# A nanobody against a ribonuclease P protein

Our target was the protein component of ribonuclease P from a Bacteroidales bacterium: MDFGFPKHEKVCFKKDIDALLESGDVVFRYPLRVLYRNNTGSECHRALFTVPKKSFKRAVVRNLLKRRMREAYRHLKHLLGGEPFCDLMFIYVAKEIKDYGSIFSKMGEILVKIAGSGTKGNDLPAADAAEVL

Our starting binder was this nanobody of 120 residues: QVQLQESGGGLVQPGGSLRLSCAASGLTSSTYTMSWYRQAPGKERELVATTLTGRSSTQYADSVKGRFTISRDNAKNTVSLQMNSLKPEDTAVYYCNLLYFSNGQLYDYWGQGTQVTVSS

Backbone model:
Amino acid sequence: MDFGFPKHEKVCFKKDIDALLESGDVVFRYPLRVLYRNNTGSECHRALFTVPKKSFKRAVVRNLLKRRMREAYRHLKHLLGGEPFCDLMFIYVAKEIKDYGSIFSKMGEILVKIAGSGTKGNDLPAADAAEVL
Amino acid sequence: QVQLQESGGGLVQPGGSLRLSCAASGLTSSTYTMSWYRQAPGKERELVATTLTGRSSTQYADSVKGRFTISRDNAKNTVSLQMNSLKPEDTAVYYCNLLYFSNGQLYDYWGQGTQVTVSS
């Protein structure tokens, strides 16, 4: 199973970020908020990780939280399956620094929910909640 | 700098109704998301309803579908939440949220919250 997060799996163009804000669906599992759009025309799922500067003024802390979210995503992104491919913006919303285990658990819940919404009951296997832990 | 002003909370009996309102001032972006979240004591904050810049895009938590209605006045940058058939489990602090992304920065504003209490 590939746990990499290469450049082509990153959302980086302004118009794609704007599309997420204009028409993205929301999944919220504290401390994470995710905006996502299906059927993007991309050849893979793409992600962006954000931590609001207002919540954490020190860049070291914001980069730590981004790394924790990115690491969890790298290991759990297989839960999204194949098509339809989507764009995802992950937003950290807590005012305190959550540990990796908490972020990992909530990331798993979010990705299972998104996979269920985007597939409309297609042939992808249902996520097993026990695998999140 | 964006400021959010919430109003409309209060005490109501089960089956009753309340209307929450949130007005945004200082907003310079034309593309943004406004949402209502809630947090009961000892519980995690949860999404209640969201509306997008497009007029047809709304999303509700399953627990409030058919009872709550989100509406938006773009001229006043105001979002409202009509809450009908209220239940004790709707008791929470309700927060208005405004979200937009500009110049590589996420702008994520929360209101101070308004208390909704549903009890006999």

The site I'll be discussing lay across the target's strands, which carry D25, V26, F28, R33, L35, L48, T50, M89 and I91. Beside them were a helix bearing I17, L21 and E22, a loop at S23 and G24, and another loop at V51 and P52. I number each chain sequentially, without an antibody numbering scheme.

Every structure and outcome here was computed, and no affinity was measured. In each round, a script made swaps in the incumbent, meaning the best binder so far, and the variant was compared with it.

## The CDR3 loop

Round 1 made two swaps in the binder's CDR3, F101Y and D108G. The starting design had no reliable pose, so I can't tell you what either old residue touched. Once the pair was introduced, the nanobody became a weaker binder in the prediction. It still lacked a dependable pose, leaving no contacts to explain the drop.

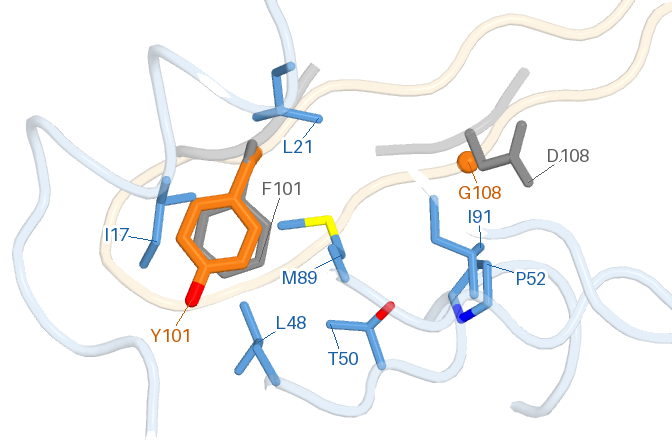
F101Y and D108G are shown near target I17, L21, T50 and P52, with old side chains gray, new ones orange and target residues blue. Dashes in these pictures mark polar contacts in a single prediction; only those that persist from model to model count as bonds in the text.

Round 2 went back to the start and paired T31D in CDR1 with L106R in CDR3. Again, neither old residue had known partners. Here was my read on the calculation: probably a loss in affinity. Both swaps added charge, but with the pose still unresolved I couldn't blame either one.

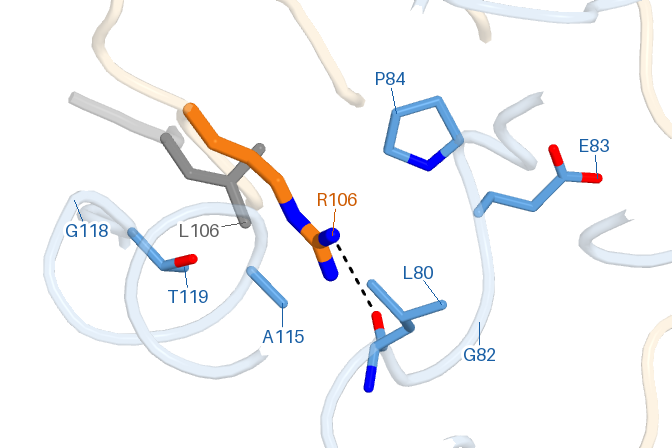
L106R is shown with target L80, E83, P84 and A115, the old binder laid onto the new pose.

Round 3 tried L106I alone, at that same leucine with no established contacts. By the model's reckoning, this variant was a stronger binder than the start, and it became the incumbent. Now we had a pose, with binder I106 resting against target T50, P52, M89 and I91. Isoleucine is as large as leucine but branches closer to the backbone, and I suspect that shape suited this mostly nonpolar patch.

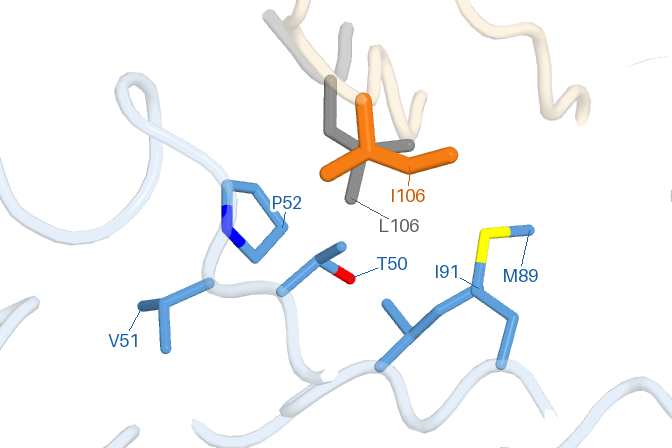
L106I is shown with target T50, V51, P52, M89 and I91.

## CDR2 and both ends of CDR3

Round 4 combined L52V and Q59I in CDR2. Binder L52 had leaned on target E22 and S23, while binder Q59 lay against target V26 and hydrogen-bonded to its backbone. The predicted effect on the binder's hold? Much looser. No trustworthy pose remained. Valine has less reach than leucine, and an isoleucine side chain cannot make glutamine's hydrogen bond, so either swap might have hurt.

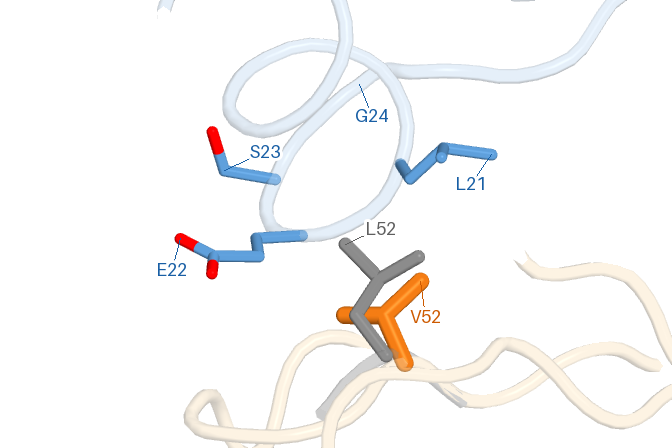
L52V is shown with target L21, E22, S23 and G24.

Round 5 brought I106V and D108N. Binder I106 sat on the target patch around T50 and I91, and binder D108 formed a salt bridge with target R33 while touching P52. The sequence containing these swaps was predicted to bind far more loosely. Its placement became uncertain. Trimming a carbon could have weakened the packing, and removing the charge would have ended the salt bridge, but this round couldn't separate the two.

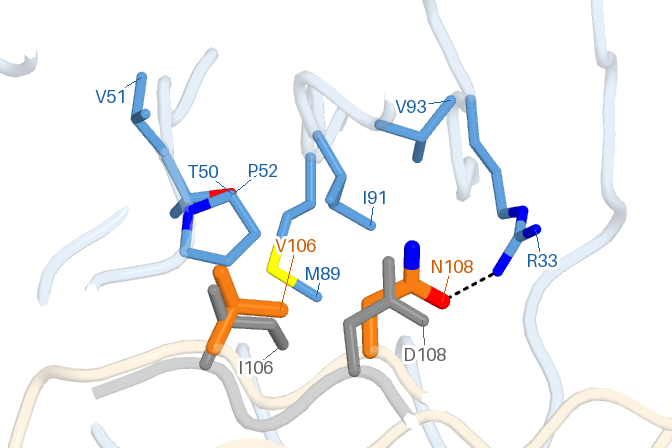
I106V and D108N are shown with target R33, T50, P52, M89 and I91.

Round 6 paired N97I with I106D. Binder N97 only grazed target R33, whereas binder I106 had its nonpolar contacts with target P52, M89 and I91, along with T50. Predicted affinity was greatly diminished versus the incumbent, and the model could no longer place the binder. Burying a carboxylate against nonpolar groups is costly, which made I106D a plausible culprit, though N97I may have contributed.

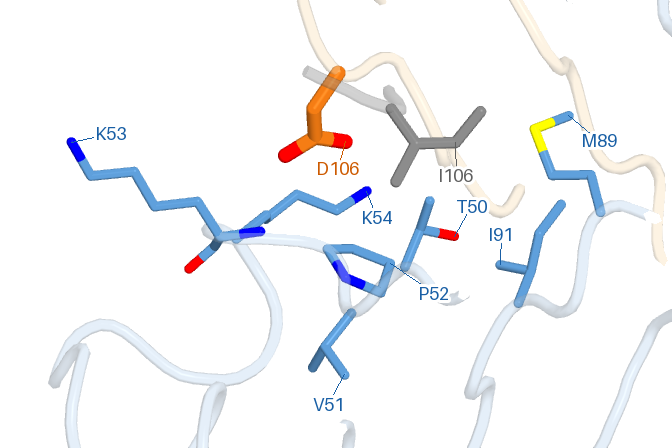
I106D is shown with target T50, P52, M89 and I91, the variant laid onto the earlier design's pose.

Round 7 tested N97V by itself, replacing the asparagine that brushed target R33. Once valine was introduced, the nanobody was expected to bind more weakly. No firm pose emerged. So faint a contact hardly explained this, but perhaps the position needed a polar group beside the arginine.

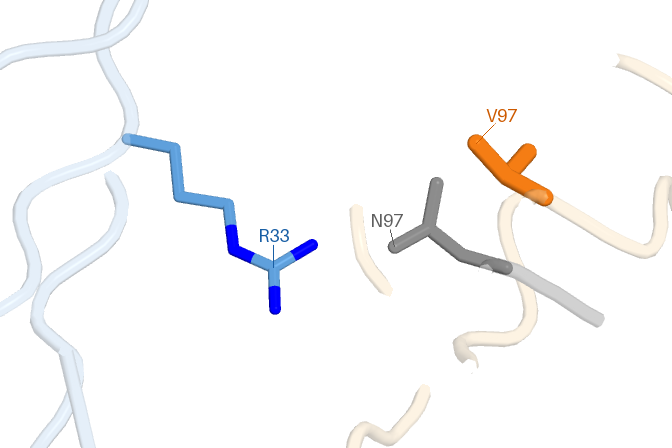
N97V is shown with target R33.

Round 8 tried N97Q, keeping the amide that had grazed target R33 and extending it by one carbon. My read from the prediction was a probable large loss in affinity. The pose was again unreliable. Polarity alone evidently wasn't enough, and I'd infer that asparagine's short reach mattered too, either at the interface or in supporting CDR3.

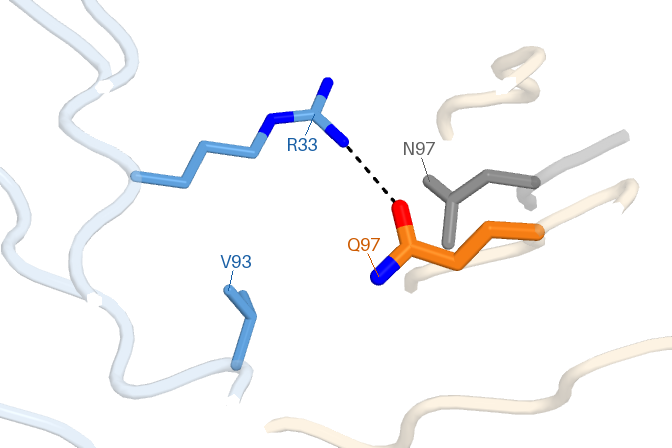
N97Q is shown with target R33 and V93.

Round 9 made L52I and Y100G. Binder L52 rested on target E22 and S23, and binder Y100 made only glancing contact with target L21. By the model's reckoning, this was a weaker binder than the incumbent, with no settled position on the target. Branching near the backbone may have fitted poorly at binder position 52, or glycine may have left CDR3 too flexible.

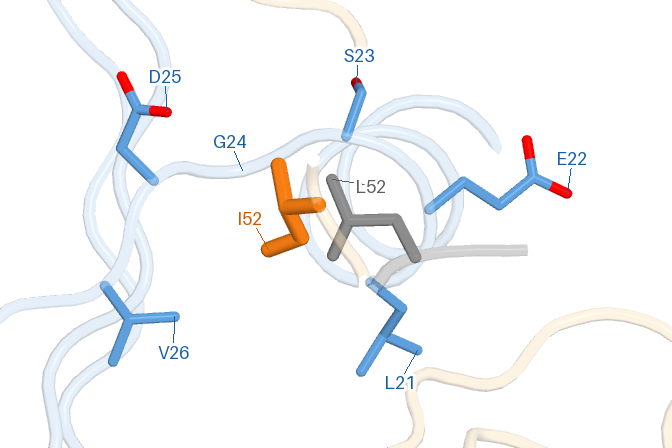
L52I is shown with the target stretch from L21 to V26.

Round 10 made a single swap, I106W, at the isoleucine lying on target T50, P52, M89 and I91. The modelled hold on the target came out much looser, and the pose was no longer credible. Tryptophan is also hydrophobic, so the likely trouble was fitting its broad double ring into a space that suited isoleucine.

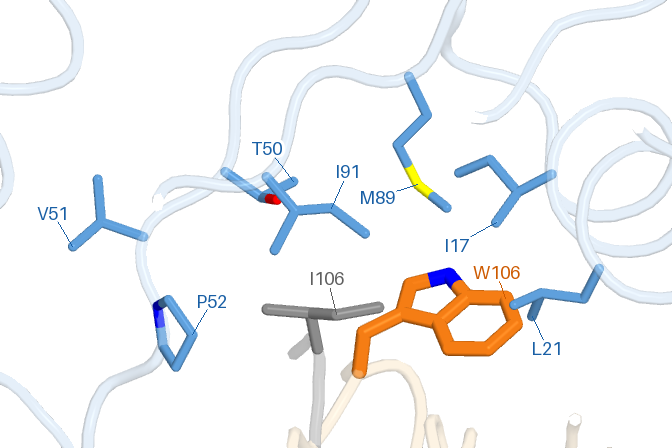
I106W is shown with target T50, P52, M89 and I91, the variant laid onto the earlier design's pose.

## Along the CDR2 loop

Round 11 tried S57A, at a binder serine with no consistent target contact. The sequence containing it was predicted to bind about as tightly as before. The pose moved, but alanine found no steady partner either, suggesting that the hydroxyl had contributed little. The incumbent stayed, keeping its serine.

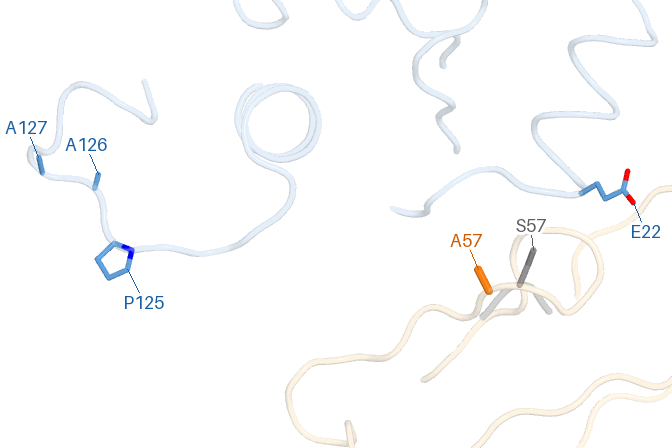
S57A is shown with target E22, P125, A126 and A127.

Round 12 combined S56D and D108N. Binder S56 had no lasting contact, while binder D108 paired with target R33 and touched P52. Computed affinity fell far below the incumbent's, and no convincing pose was found. This was the second large loss involving D108N, which pointed toward the salt bridge, although each time another swap came with it.

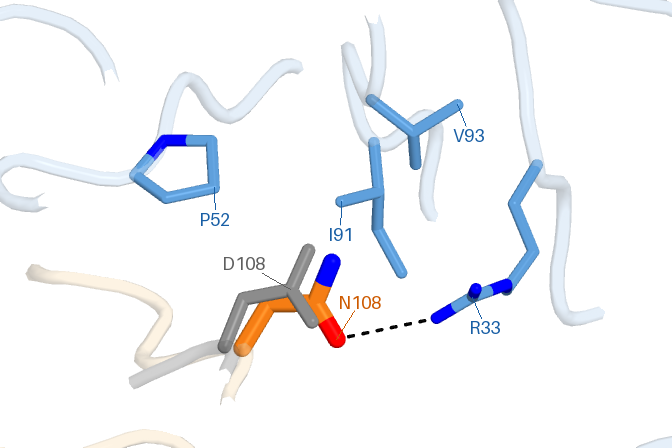
D108N is shown with target R33, P52, I91 and V93.

Round 13 made L52W alone, replacing the leucine against target E22 and S23. Once tryptophan was introduced, the nanobody became a tighter binder in the prediction and took over as incumbent. Binder W52 kept those contacts, reached target G24 and hydrogen-bonded to its backbone. Binder R55 joined in too, lying against target S23, bonding to its backbone and forming a salt bridge with D25. Tryptophan offers a broad face and a ring NH, which probably suited this loop's accessible backbone in a way that leucine, valine and isoleucine could not.

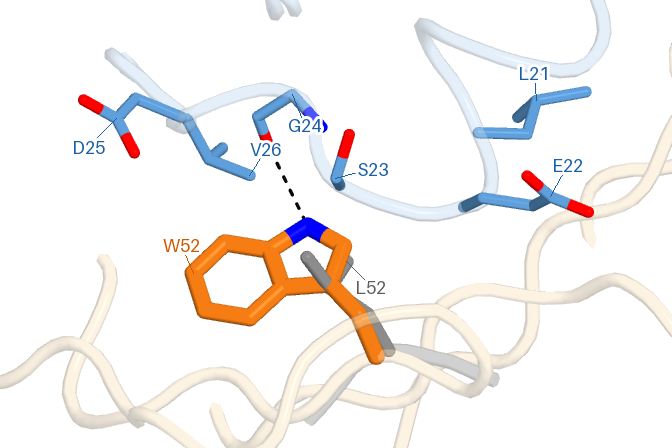
L52W is shown with target E22, S23, G24 and D25.

Round 14 changed two neighbors with T53F and G54P. Binder T53 scarcely met target E22, and binder G54 shared a backbone-to-backbone hydrogen bond with it. My read on the computed result: probably a large loss in affinity. The binder had no dependable pose. Proline lacks a backbone NH and cannot adopt many of glycine's conformations, so it may have distorted the turn, though the bulky phenylalanine could also have interfered.

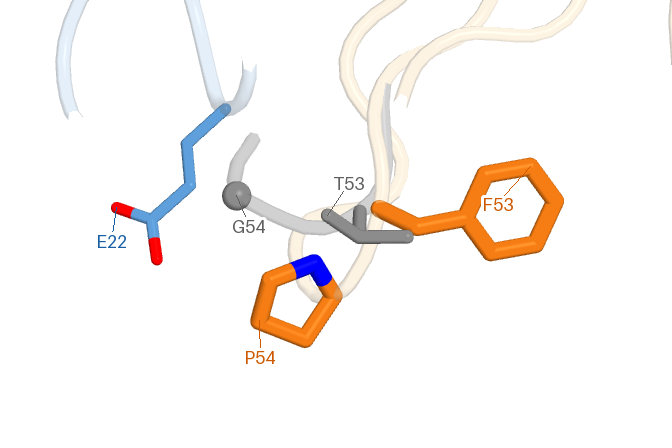
T53F and G54P are shown with target E22, the variant laid onto the earlier design's pose.

## Around the target's L21 and V26

Round 15 paired T33V in CDR1 with F101Y in CDR3. Binder T33 had hydrogen-bonded to the backbone of target L21, and binder F101 had lain against target K14, I17 and L21. By the model's reckoning, the variant was stronger than the incumbent, and both swaps were carried forward.

Binder V33 now just brushed target L21, and binder Y101 kept target I17 and L21 but not K14. Binder I106 firmed up its contact with target I91, while binder G54 lost its bond to target E22. Those contacts didn't readily explain a gain. Notice that F101Y had also appeared in the weaker variant of round 1, with another partner and background, so its own effect remained unknown.

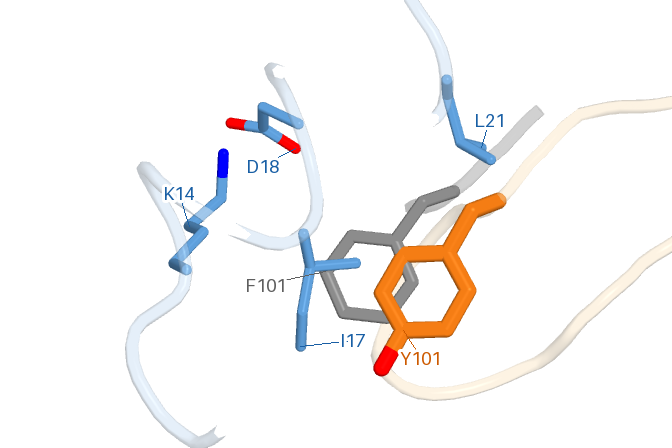
F101Y is shown with target K14, I17, D18 and L21.

Round 16 combined T50P in CDR2 with L99Y in CDR3. Binder T50 had only skimmed target V26, and binder L99 had sat on target L35 and I91. The predicted effect on the binder's hold was a tightening, and this variant became the incumbent.

The pose shifted. Binder P50 settled against target V26, and binder Y99 added target L21 and R33 to the leucine's contacts. Elsewhere, binder T31 met target L21, binder Y101 reached target L48, and binder G54 recovered its bond to target E22. Tyrosine probably spanned more of the surface between helix and strands, and proline may have offered a snug nonpolar contact, but neither was tested alone.

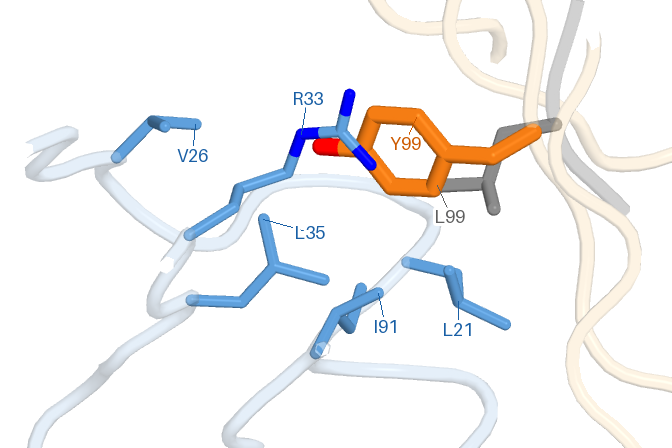
L99Y is shown with target L21, V26, R33, L35 and I91.

## The whole interface

That variant was the overall best, carrying T33V, T50P, L52W, L99Y, F101Y and L106I. It had a confident modelled interface and was predicted to bind far better than the start.

Here was its sequence: QVQLQESGGGLVQPGGSLRLSCAASGLTSSTYVMSWYRQAPGKERELVAPTWTGRSSTQYADSVKGRFTISRDNAKNTVSLQMNSLKPEDTAVYYCNLYYYSNGQIYDYWGQGTQVTVSS

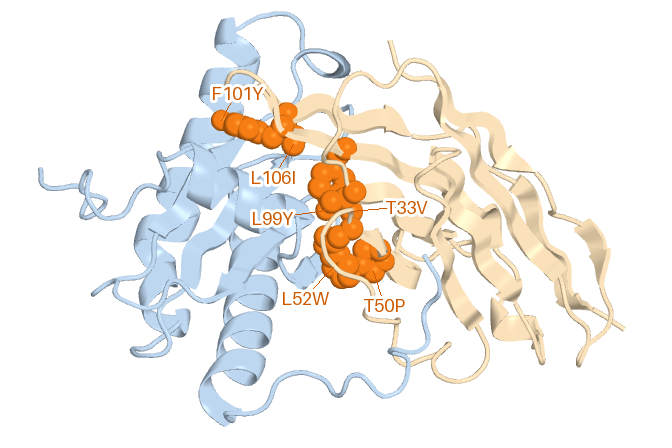
The final complex is shown with the target pale blue, the binder pale orange and the side chains that differ from the start as orange spheres.

So what did this target want? The predictions favored covering its largely nonpolar surface, from I17 and L21 across L35, L48, T50, P52, M89 and I91, with CDR3. That meant aromatic rings at binder positions 99 and 101, and isoleucine at 106, where tryptophan fared badly and smaller or charged residues appeared only in losing pairs.

Around target R33, they favored precise polar partners: binder D108 for the salt bridge and binder N97, which hydrogen-bonded to it in the final model, as did framework Y37. Along target E22 to V26, they favored tryptophan at binder position 52, with binder G54, R55 and Q59 bonding to the target's backbone, binder R55 pairing with target D25, and binder P50 against target V26. At the margins, binder L47 lay on target V26 and F28, binder E44 paired with target K106, and binder Y109 touched target K54, though none was varied.

On these predictions, I would avoid extra bulk at binder position 106 and a longer or nonpolar side chain at 97. More tentatively, since the evidence came from paired swaps, I would also avoid removing the charge at binder position 108, putting proline at 54 or giving up the amide at 59.